# Minibinder variants against an ATP synthase alpha subunit C-terminal domain

The starting design is a 63-residue, three-helix minibinder set against an ATP synthase alpha subunit C-terminal domain-containing protein.

Target sequence: MKKIAGPVKLELAQYREMAAFAQFASDLDASTKQLLNRGARLVEILKQGQYSPLTVSEQVVSIYAGVRGYLDKIAVNDVVRFETEVLNEIRSSHGDLLDAIANEKELSKENDDKLKSILDNIVEKFTSN

Starting binder: SEELEYRLREPIAREAPDYDPNDPEDILLLFAVAGRFAKQAARYPPEELARRAVEIFRIIKNA

The predicted pose of the binder on its target:
């Protein structure tokens, strides 16, 4: 189904309206609720005002975590702290991954798998505290 | 920043050939990228914001 009203702004407003409905609608399927909940967590990061300039590769890591489900188990009030811990861990222990993303301008399968493993470990540590 | 988010999404839709406007995950990724870079408008010219946003969209979409 194709939207003819070409402005991306219409799609953004439509997403925000659906996210508001997810709080009150009990009959949305589970996958749709999950995607809307991910959007809400991304909005929360934006509201908290992350002002530090991030590189392209750091933005890839942060946005990847939000859209690929790594925030799903994180309390909304903890999302900004979680992002900070992810970036700190990757800067200190996985700088080669950041360099690879920046230089290759892609996530190869190997680096995608590595990023998934890193994020899984951080989520586990974060949620066991 | 709503208008800036709108301005960032057109380059992504035009420059990311795999973007599917009927796929909710692609819409979510577009939302995330545009919203993040709207917060950085003071640091980059609009053309560079769009280029960075398209780059990040492509990197994640194709992963």
């Amino acid at each position: 189904m194709k939207k003819i009203a070409g402005p991306v702004k219409l799609e953004l407003a439509q997403y925000r309206e659906m996210a508001a409905f997810a709080q009150f609608a009990s009959d949305l399927d589970a996958s749709t609720k999950q995607l809307l909940n991910r959007g809400a967590r991304l909005v929360e990061i934006l509201k908290q005002g992350q002002y530090s300039p991030l590189t392209v590769s750091e933005q890839v890591v942060s946005i990847y975590a939000g859209v690929r489900g790594y925030l799903d188990k994180i309390a909304v009030n903890d999302v900004v702290r979680f992002e900070t811990e992810v970036l700190n861990e990757i800067r200190s222990s996985h700088g080669d991954l950041l360099d690879a993303i920046a230089n290759e301008k892609e996530l190869s399968k190997e680096n995608d798998d590595k990023l998934k493993s890193i994020l899984d470990n951080i989520v586990e540590k974060f949620t066991s505290n | 920043s709503e208008e800036l988010e709108y301005r960032l999404r057109e380059p992504i839709a035009r420059e990311a050939p795999d973007y599917d406007p009927n796929d909710p995950e692609d819409i979510l990724l577009l939302f995330a990228v545009a919203g993040r870079f709207a917060k950085q408008a003071a640091r980059y010219p609009p053309e560079e914001l769009a280029r960075r946003a398209v780059e990040i969209f492509r990197i994640i979409k194709n992963a």

The binder's second helix lies along a largely hydrophobic surface that includes target Tyr15, Leu35, Leu42, Ile63 and Val67. From this helix, Arg36 forms a salt bridge with target Glu83. The third helix rests against target Val56, Val60, Tyr64 and the loop around Lys105, while the first reaches target Lys9, Leu12 and Arg16.

All structures and outcomes here are computed predictions, with nothing measured at the bench. Each candidate carries one or two binder swaps and is compared with the reference, the best design so far.

## p.Tyr6Met and p.Arg9Asp

In the binder's first helix, Tyr6 grazes target Val8 and Arg9 leans on target Leu12. Once both swaps are introduced, the predicted interaction stays about the same. Neither new residue holds a steady contact, and the pose shifts, suggesting that the old contacts are dispensable. The reference stands.

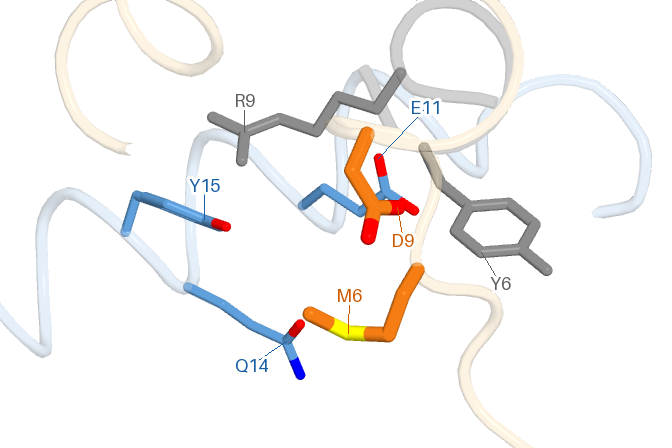
Binder p.Tyr6Met and p.Arg9Asp near target Glu11, Gln14 and Tyr15, with the old binder overlaid on the new pose, old side chains gray, new ones orange and target residues blue. The close-ups each come from a single predicted structure, whose polar contacts are dashed; only those that persist from model to model count as bonds in the text.

## p.Pro21Glu

Binder Pro21 sits in a loop, without lasting target contact. Assuming the binder acquires this swap, the complex is expected to be about as stable as before. Glu21 reaches target Val8, but a charged side chain probably gains little from that hydrophobic neighbour. Proline stays.

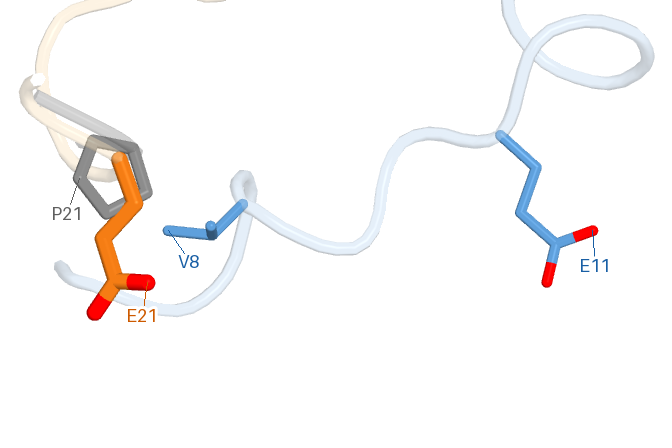
Binder p.Pro21Glu beside target Val8 and Glu11.

## p.Phe31Glu

Phe31, on the binder's second helix, nestles against target Leu12, Tyr15 and Val43. Against the reference, the swap is predicted to give a better binder. Glu31 keeps only the Leu12 contact. Elsewhere, binder Arg52 leaves target Val56, and binder Glu2 approaches the like-charged target Glu11. These changes do not explain the gain. The candidate becomes the reference.

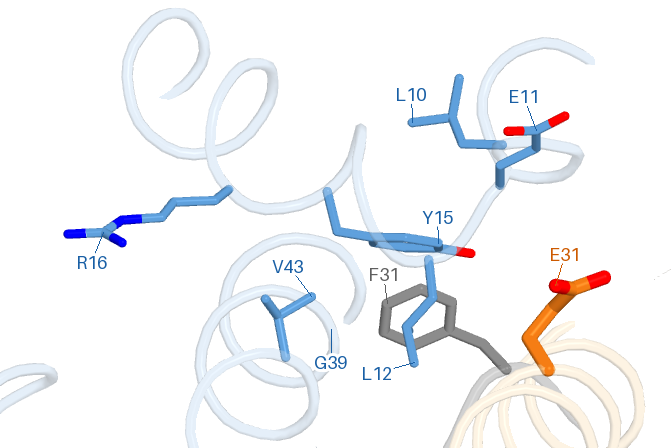
Binder p.Phe31Glu among target Leu12, Tyr15, Arg16 and Val43.

## p.Arg43Tyr

Arg43, in the loop after the binder's second helix, rests on target Pro53. With tyrosine introduced, the modelled interaction is essentially unaltered. Tyr43 retains that contact and hydrogen-bonds to the backbone of target Tyr51. Binder Glu31 also bonds to the backbone of target Leu12, and binder Arg52 returns to target Val56. These additions apparently count for little here, and the swap is set aside.

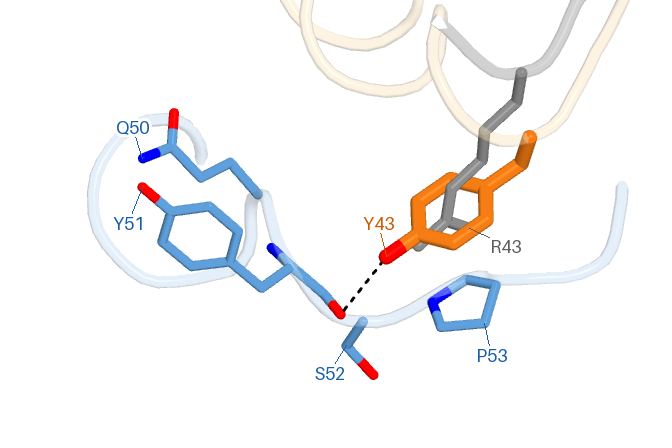
Binder p.Arg43Tyr beside target Gln50, Tyr51, Ser52 and Pro53.

## p.Leu29Asp and p.Lys39Ser

On the binder's second helix, Leu29 touches target Val67 and Lys39 touches target Gln50. If the binder acquires both swaps, the complex is predicted to be less stable. Asp29 trades Val67 for a salt bridge with target Arg68, while Ser39 keeps Gln50. Binder Leu28 loses target Leu35, and binder Ile60 loses target Tyr64. Lost hydrophobic packing may outweigh the new charge pair, though neither swap is isolated. Neither is kept.

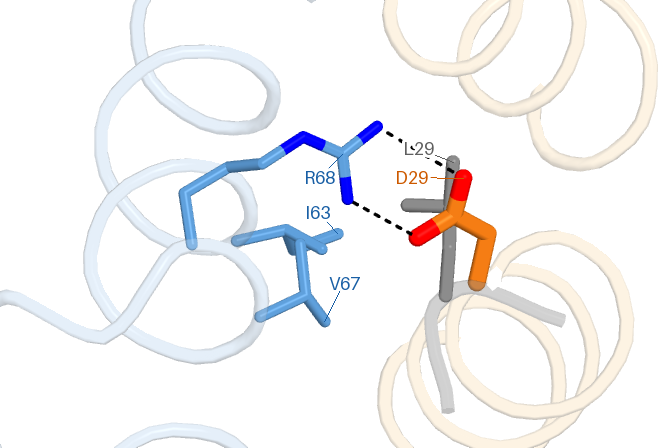
Binder p.Leu29Asp near target Ile63, Val67 and Arg68.

## p.Leu28Phe and p.Lys39His

Binder Leu28, in the second helix, sits among target Tyr15, Leu35 and Leu42, and binder Lys39 meets target Gln50. Relative to the reference, the pair leaves predicted binding about level. Phe28 extends to target Arg38, Gly39 and Val67, but His39 only brushes target Leu46 and Gln50, and binder Arg43 loses target Pro53. Gains and losses may cancel. The reference is unchanged.

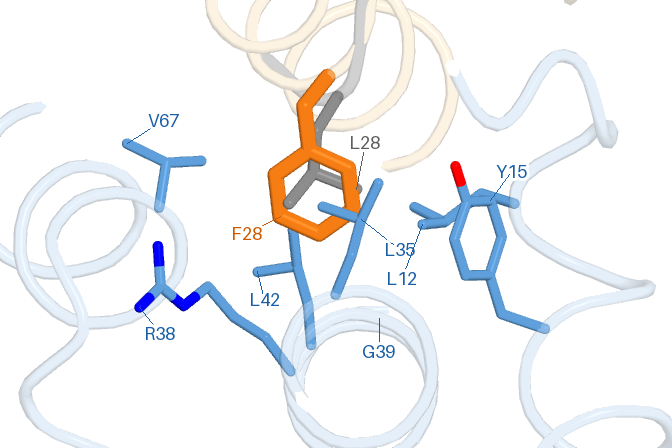
Binder p.Leu28Phe among target Tyr15, Leu35, Arg38, Gly39, Leu42 and Val67.

## p.Leu29Phe and p.Arg43Val

Binder Leu29 lies against target Val67, and binder Arg43 against target Pro53. Once these swaps are made, the predicted interaction weakens. Phe29 contacts target Ile63 instead, and Val43 has no steady partner. A new salt bridge from binder Glu25 to target Arg38 does not compensate. The redirected ring or the lost loop contact could be responsible, and both swaps are dropped.

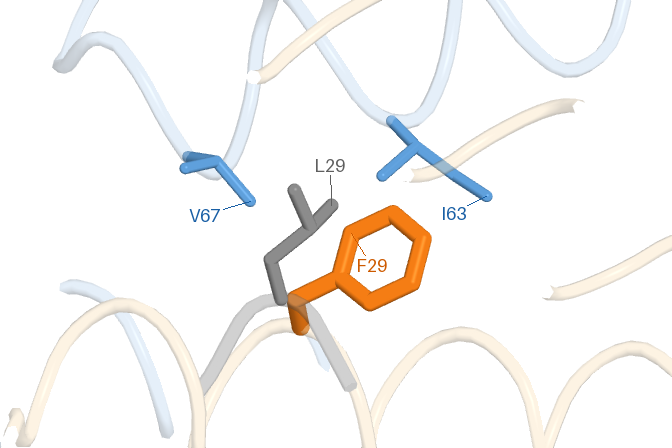
Binder p.Leu29Phe beside target Ile63 and Val67.

## p.Glu55Asp

Glu55, on the binder's third helix, forms a salt bridge with target Lys105. Assuming the binder takes the shorter acid, the complex is expected to be similarly stable. Asp55 preserves the bridge, so either length seems adequate, although binder Arg51 now sits near the like-charged Lys105. Glutamate stays.

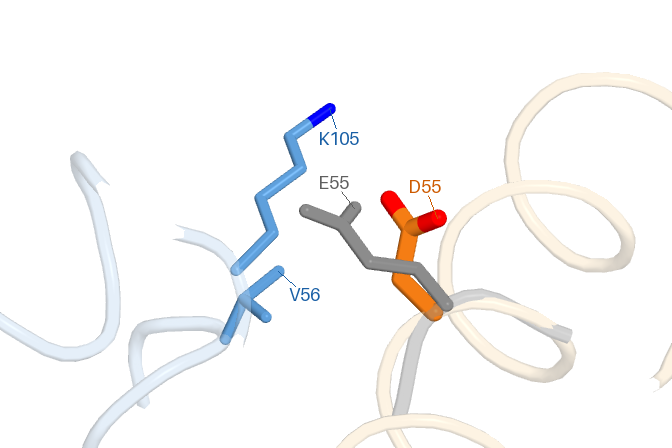
Binder p.Glu55Asp near target Val56 and Lys105.

## p.Gln40Asn

Gln40, late in the binder's second helix, skims target Gln59. Against the reference, this swap is predicted to make no real difference to binding. Asn40 has no persistent contact, but there is probably little to lose in this pose. Glutamine is retained.

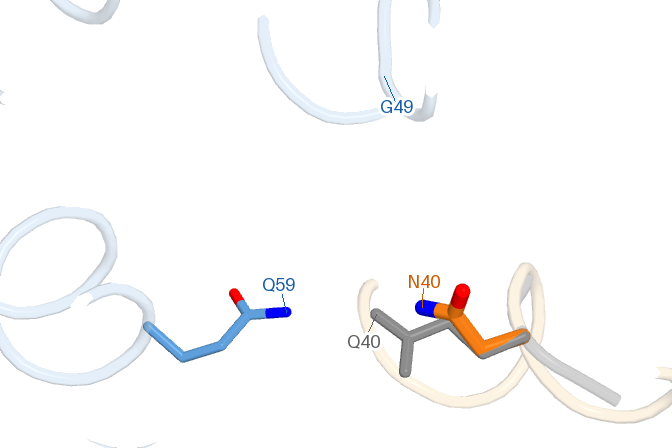
Binder p.Gln40Asn near target Gly49 and Gln59.

## p.Lys61Gln

Lys61, in the binder's third helix, makes slight contact with target Arg68. Once glutamine is introduced, the computed interaction persists much as before. Gln61 is just as marginal, suggesting that repulsion between the original positive charges matters little. The reference stands.

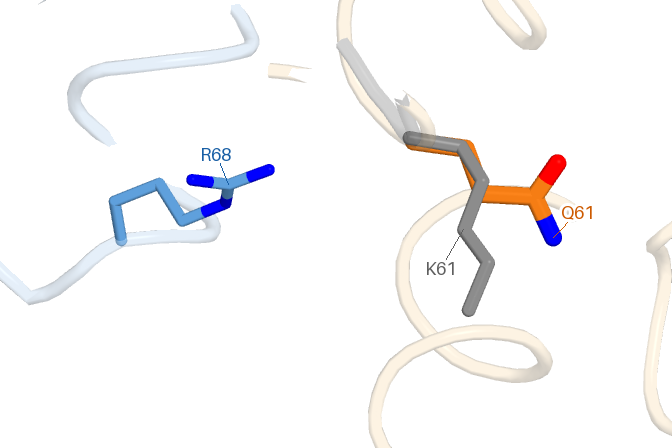
Binder p.Lys61Gln beside target Arg68.

## p.Arg43Tyr and p.Pro46Glu

Binder Arg43 rests on target Pro53, while Pro46, early in the binder's third helix, has no steady target contact. With both swaps, the complex is predicted to be more stable. Tyr43 lies along target Tyr51, Ser52 and Pro53, hydrogen-bonding to the backbones of Tyr51 and Ser52. Binder Lys39 gains a bond to the backbone of target Leu46, and binder Arg52 regains target Val56.

Glu46 has no stable partner on the target. Since tyrosine alone makes little difference, Glu46 may help indirectly by letting the binder's loop settle differently, but it is not tested alone. Both swaps enter the reference.

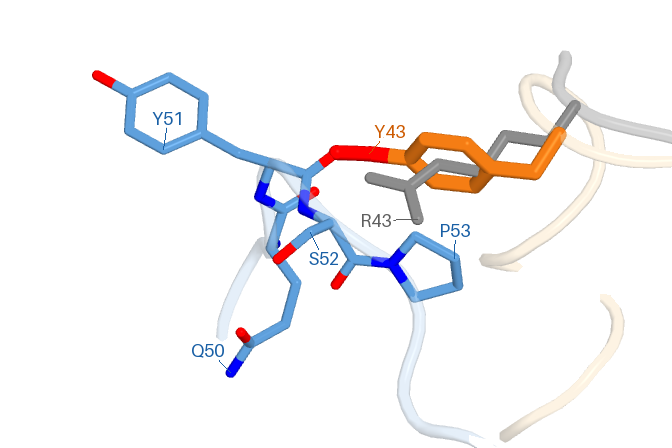
Binder p.Arg43Tyr alongside target Gln50, Tyr51, Ser52 and Pro53.

## p.Val33Phe

Val33, midway along the binder's second helix, abuts target Ile63. Against the reference, the swap is predicted to give a far poorer binder. Phe33 still meets Ile63, but binder Arg36 loses its hydrogen bond to target Ser62, and binder Leu28 moves from target Val67 to Gly39. Despite some added contacts elsewhere, the ring is probably too bulky for this closely fitted site. Valine stays.

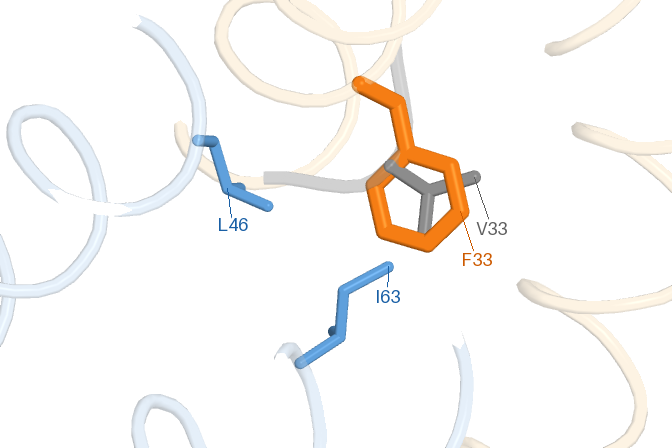
Binder p.Val33Phe near target Leu46 and Ile63.

## p.Leu29Gln

Binder Leu29 touches target Val67. Once this swap is introduced, the predicted interaction holds about steady. Gln29 maintains the contact, presumably through the nonpolar stretch of its side chain. The aspartate and phenylalanine candidates both lose it, so reaching Val67 may matter more than strict hydrophobicity, although each carries a second swap. Leucine is retained.

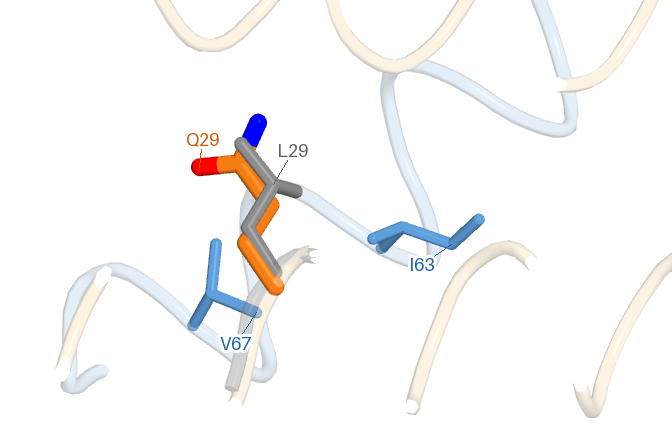
Binder p.Leu29Gln beside target Ile63 and Val67.

## p.Glu25Asp and p.Leu28Tyr

In the reference's second helix, Glu25 has no steady contact, and Leu28 touches target Tyr15, Leu42 and Val67. Assuming the binder acquires both swaps, the modelled complex is less stable. Asp25 grazes target Lys2. Tyr28 contacts target Leu35 and Leu42 and hydrogen-bonds to Tyr15 and the Leu35 backbone. Meanwhile, binder Pro24 loses Leu35, and binder Lys39 and Tyr43 lose their bonds to target Leu46 and Ser52, respectively. Accommodating the hydroxyl may displace the helix, but the swaps cannot be separated. Both are dropped.

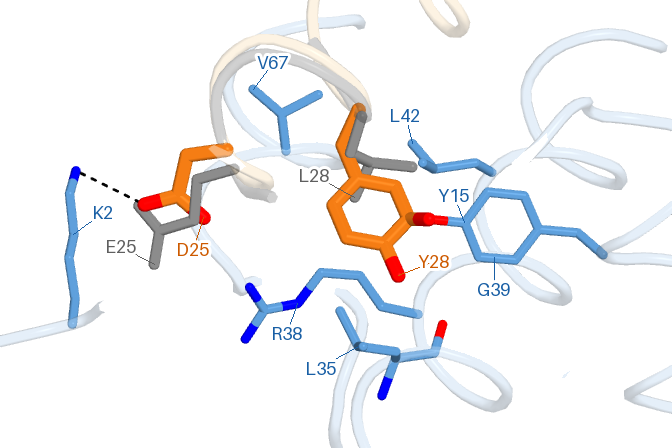
Binder p.Glu25Asp and p.Leu28Tyr with target Lys2, Tyr15, Leu35, Leu42 and Val67.

## p.Ile60Phe

Ile60, on the binder's third helix, fits against target Val60, Ile63 and Tyr64, and its backbone hydrogen-bonds to target Arg68. Compared with the reference, this candidate is predicted to bind less well. Phe60 keeps those hydrophobic neighbours and adds target Val67, but the Arg68 bond disappears and binder Leu28 loses Val67. The larger ring may push the helix end out of position. Isoleucine stays.

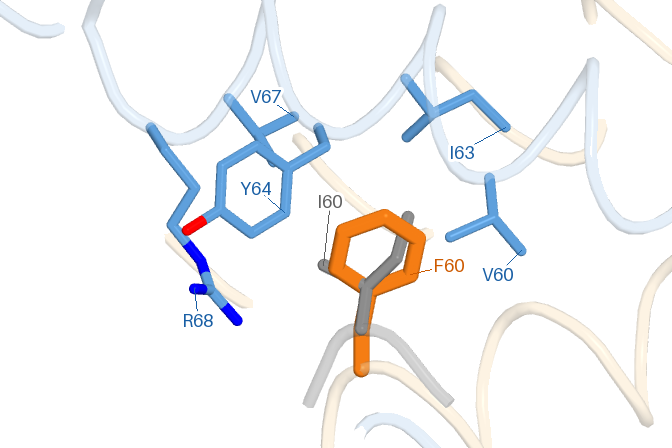
Binder p.Ile60Phe among target Val60, Ile63, Tyr64, Val67 and Arg68.

## p.Lys39Glu

Binder Lys39 leans on target Leu46 and hydrogen-bonds to its backbone. Once the charge is reversed, the predicted interaction remains about the same. Glu39 only skims target Leu46, Gly49 and Gln50, and binder Tyr43 loses its bond to target Ser52. Neither the lysine's charge nor its hydrogen bond appears essential. The reference stands.

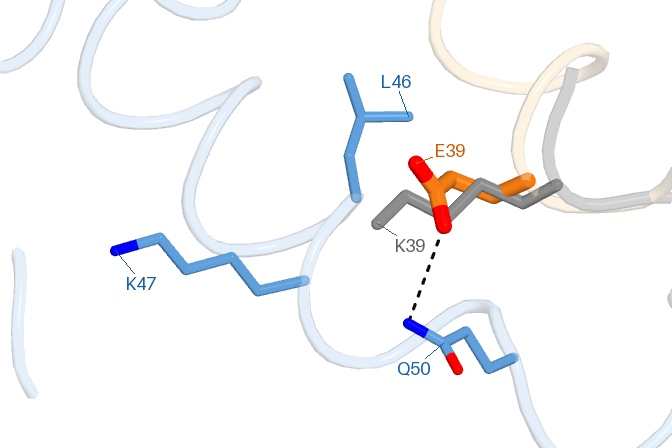
Binder p.Lys39Glu near target Leu46, Lys47 and Gln50.

## p.Ala63Ser

Ala63, at the binder's C-terminus, touches target Leu107. If the binder acquires serine here, the complex is expected to be about as stable as before. Ser63 keeps Leu107 and hydrogen-bonds to target Arg68, while binder Tyr43 loses its bond to target Ser52. A bond at a chain end, competing with water, may be worth little. Alanine stays.

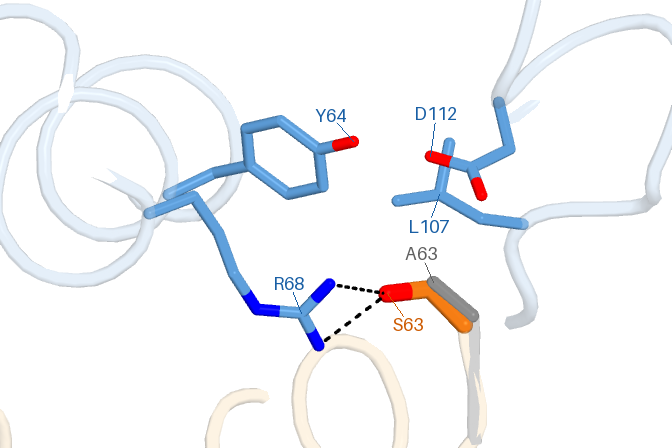
Binder p.Ala63Ser among target Tyr64, Arg68, Leu107 and Asp112.

## p.Phe37Val

Phe37, on the binder's second helix, only brushes target Gln59. Against the reference, the swap is predicted to give a better binder. Val37 touches Gln59 just as lightly, but its neighbours adjust. Binder Arg36 reaches target Ile45 and now bonds to Gln59 through its own backbone, giving up its side-chain contacts there. Binder Gln40 bonds to the backbone of target Ser52, while binder Leu28 loses target Val67. Removing bulk plausibly lets the helix seat better. The swap is carried forward.

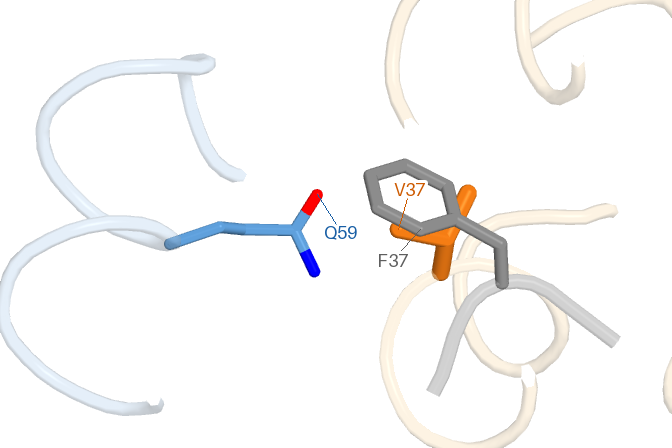
Binder p.Phe37Val beside target Gln59.

## The resulting design and what the target wants

The best design overall combines p.Phe31Glu, p.Phe37Val, p.Arg43Tyr and p.Pro46Glu. It is predicted to bind far better than the start, and its interface is modelled with confidence.

Final binder: SEELEYRLREPIAREAPDYDPNDPEDILLLEAVAGRVAKQAAYYPEEELARRAVEIFRIIKNA

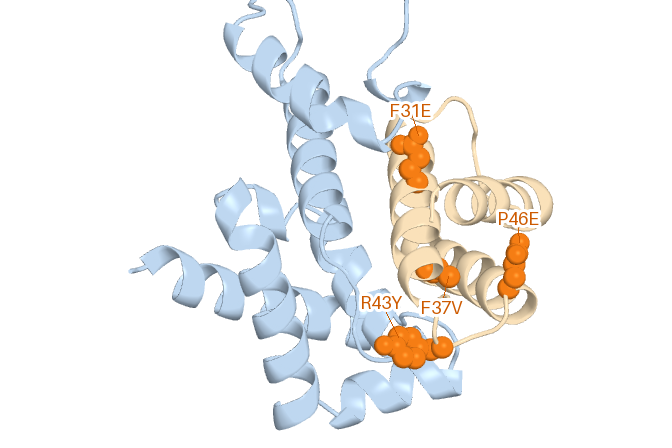
The whole final complex, with the target pale blue, the binder pale orange and side chains that differ from the start as orange spheres.

The predictions favor a core of small to medium aliphatic side chains against the target's helices. Binder Leu28, Leu29, Ala32 and Val33 cover target Tyr15, Leu35, Leu42, Ile63 and Val67, while binder Ile56, Ile59 and Ile60 cover target Val60, Tyr64 and Leu107. Binder position 29 also accepts glutamine, which still reaches Val67.

Around that core, the favored design has polar contacts. Binder Arg36, never itself varied, pairs with target Glu83, and either acid at binder position 55 pairs with target Lys105. Binder Gln40, Tyr43, Tyr44 and Arg52 hydrogen-bond to the target's loop backbone between Tyr51 and Leu54, with Tyr43 showing a gain only alongside binder Glu46. Binder positions 39, 61 and 63 tolerate the single polar swaps tried.

The predictions disfavor phenylalanine at binder position 60 and especially at 33, and prefer glutamate at 31 and valine at 37 to the original rings. Aspartate or phenylalanine at 29 and tyrosine at 28 also warrant caution, though that evidence comes from paired swaps. On this surface, a side chain that lets its neighbours sit well appears more valuable than one that simply touches more of the target.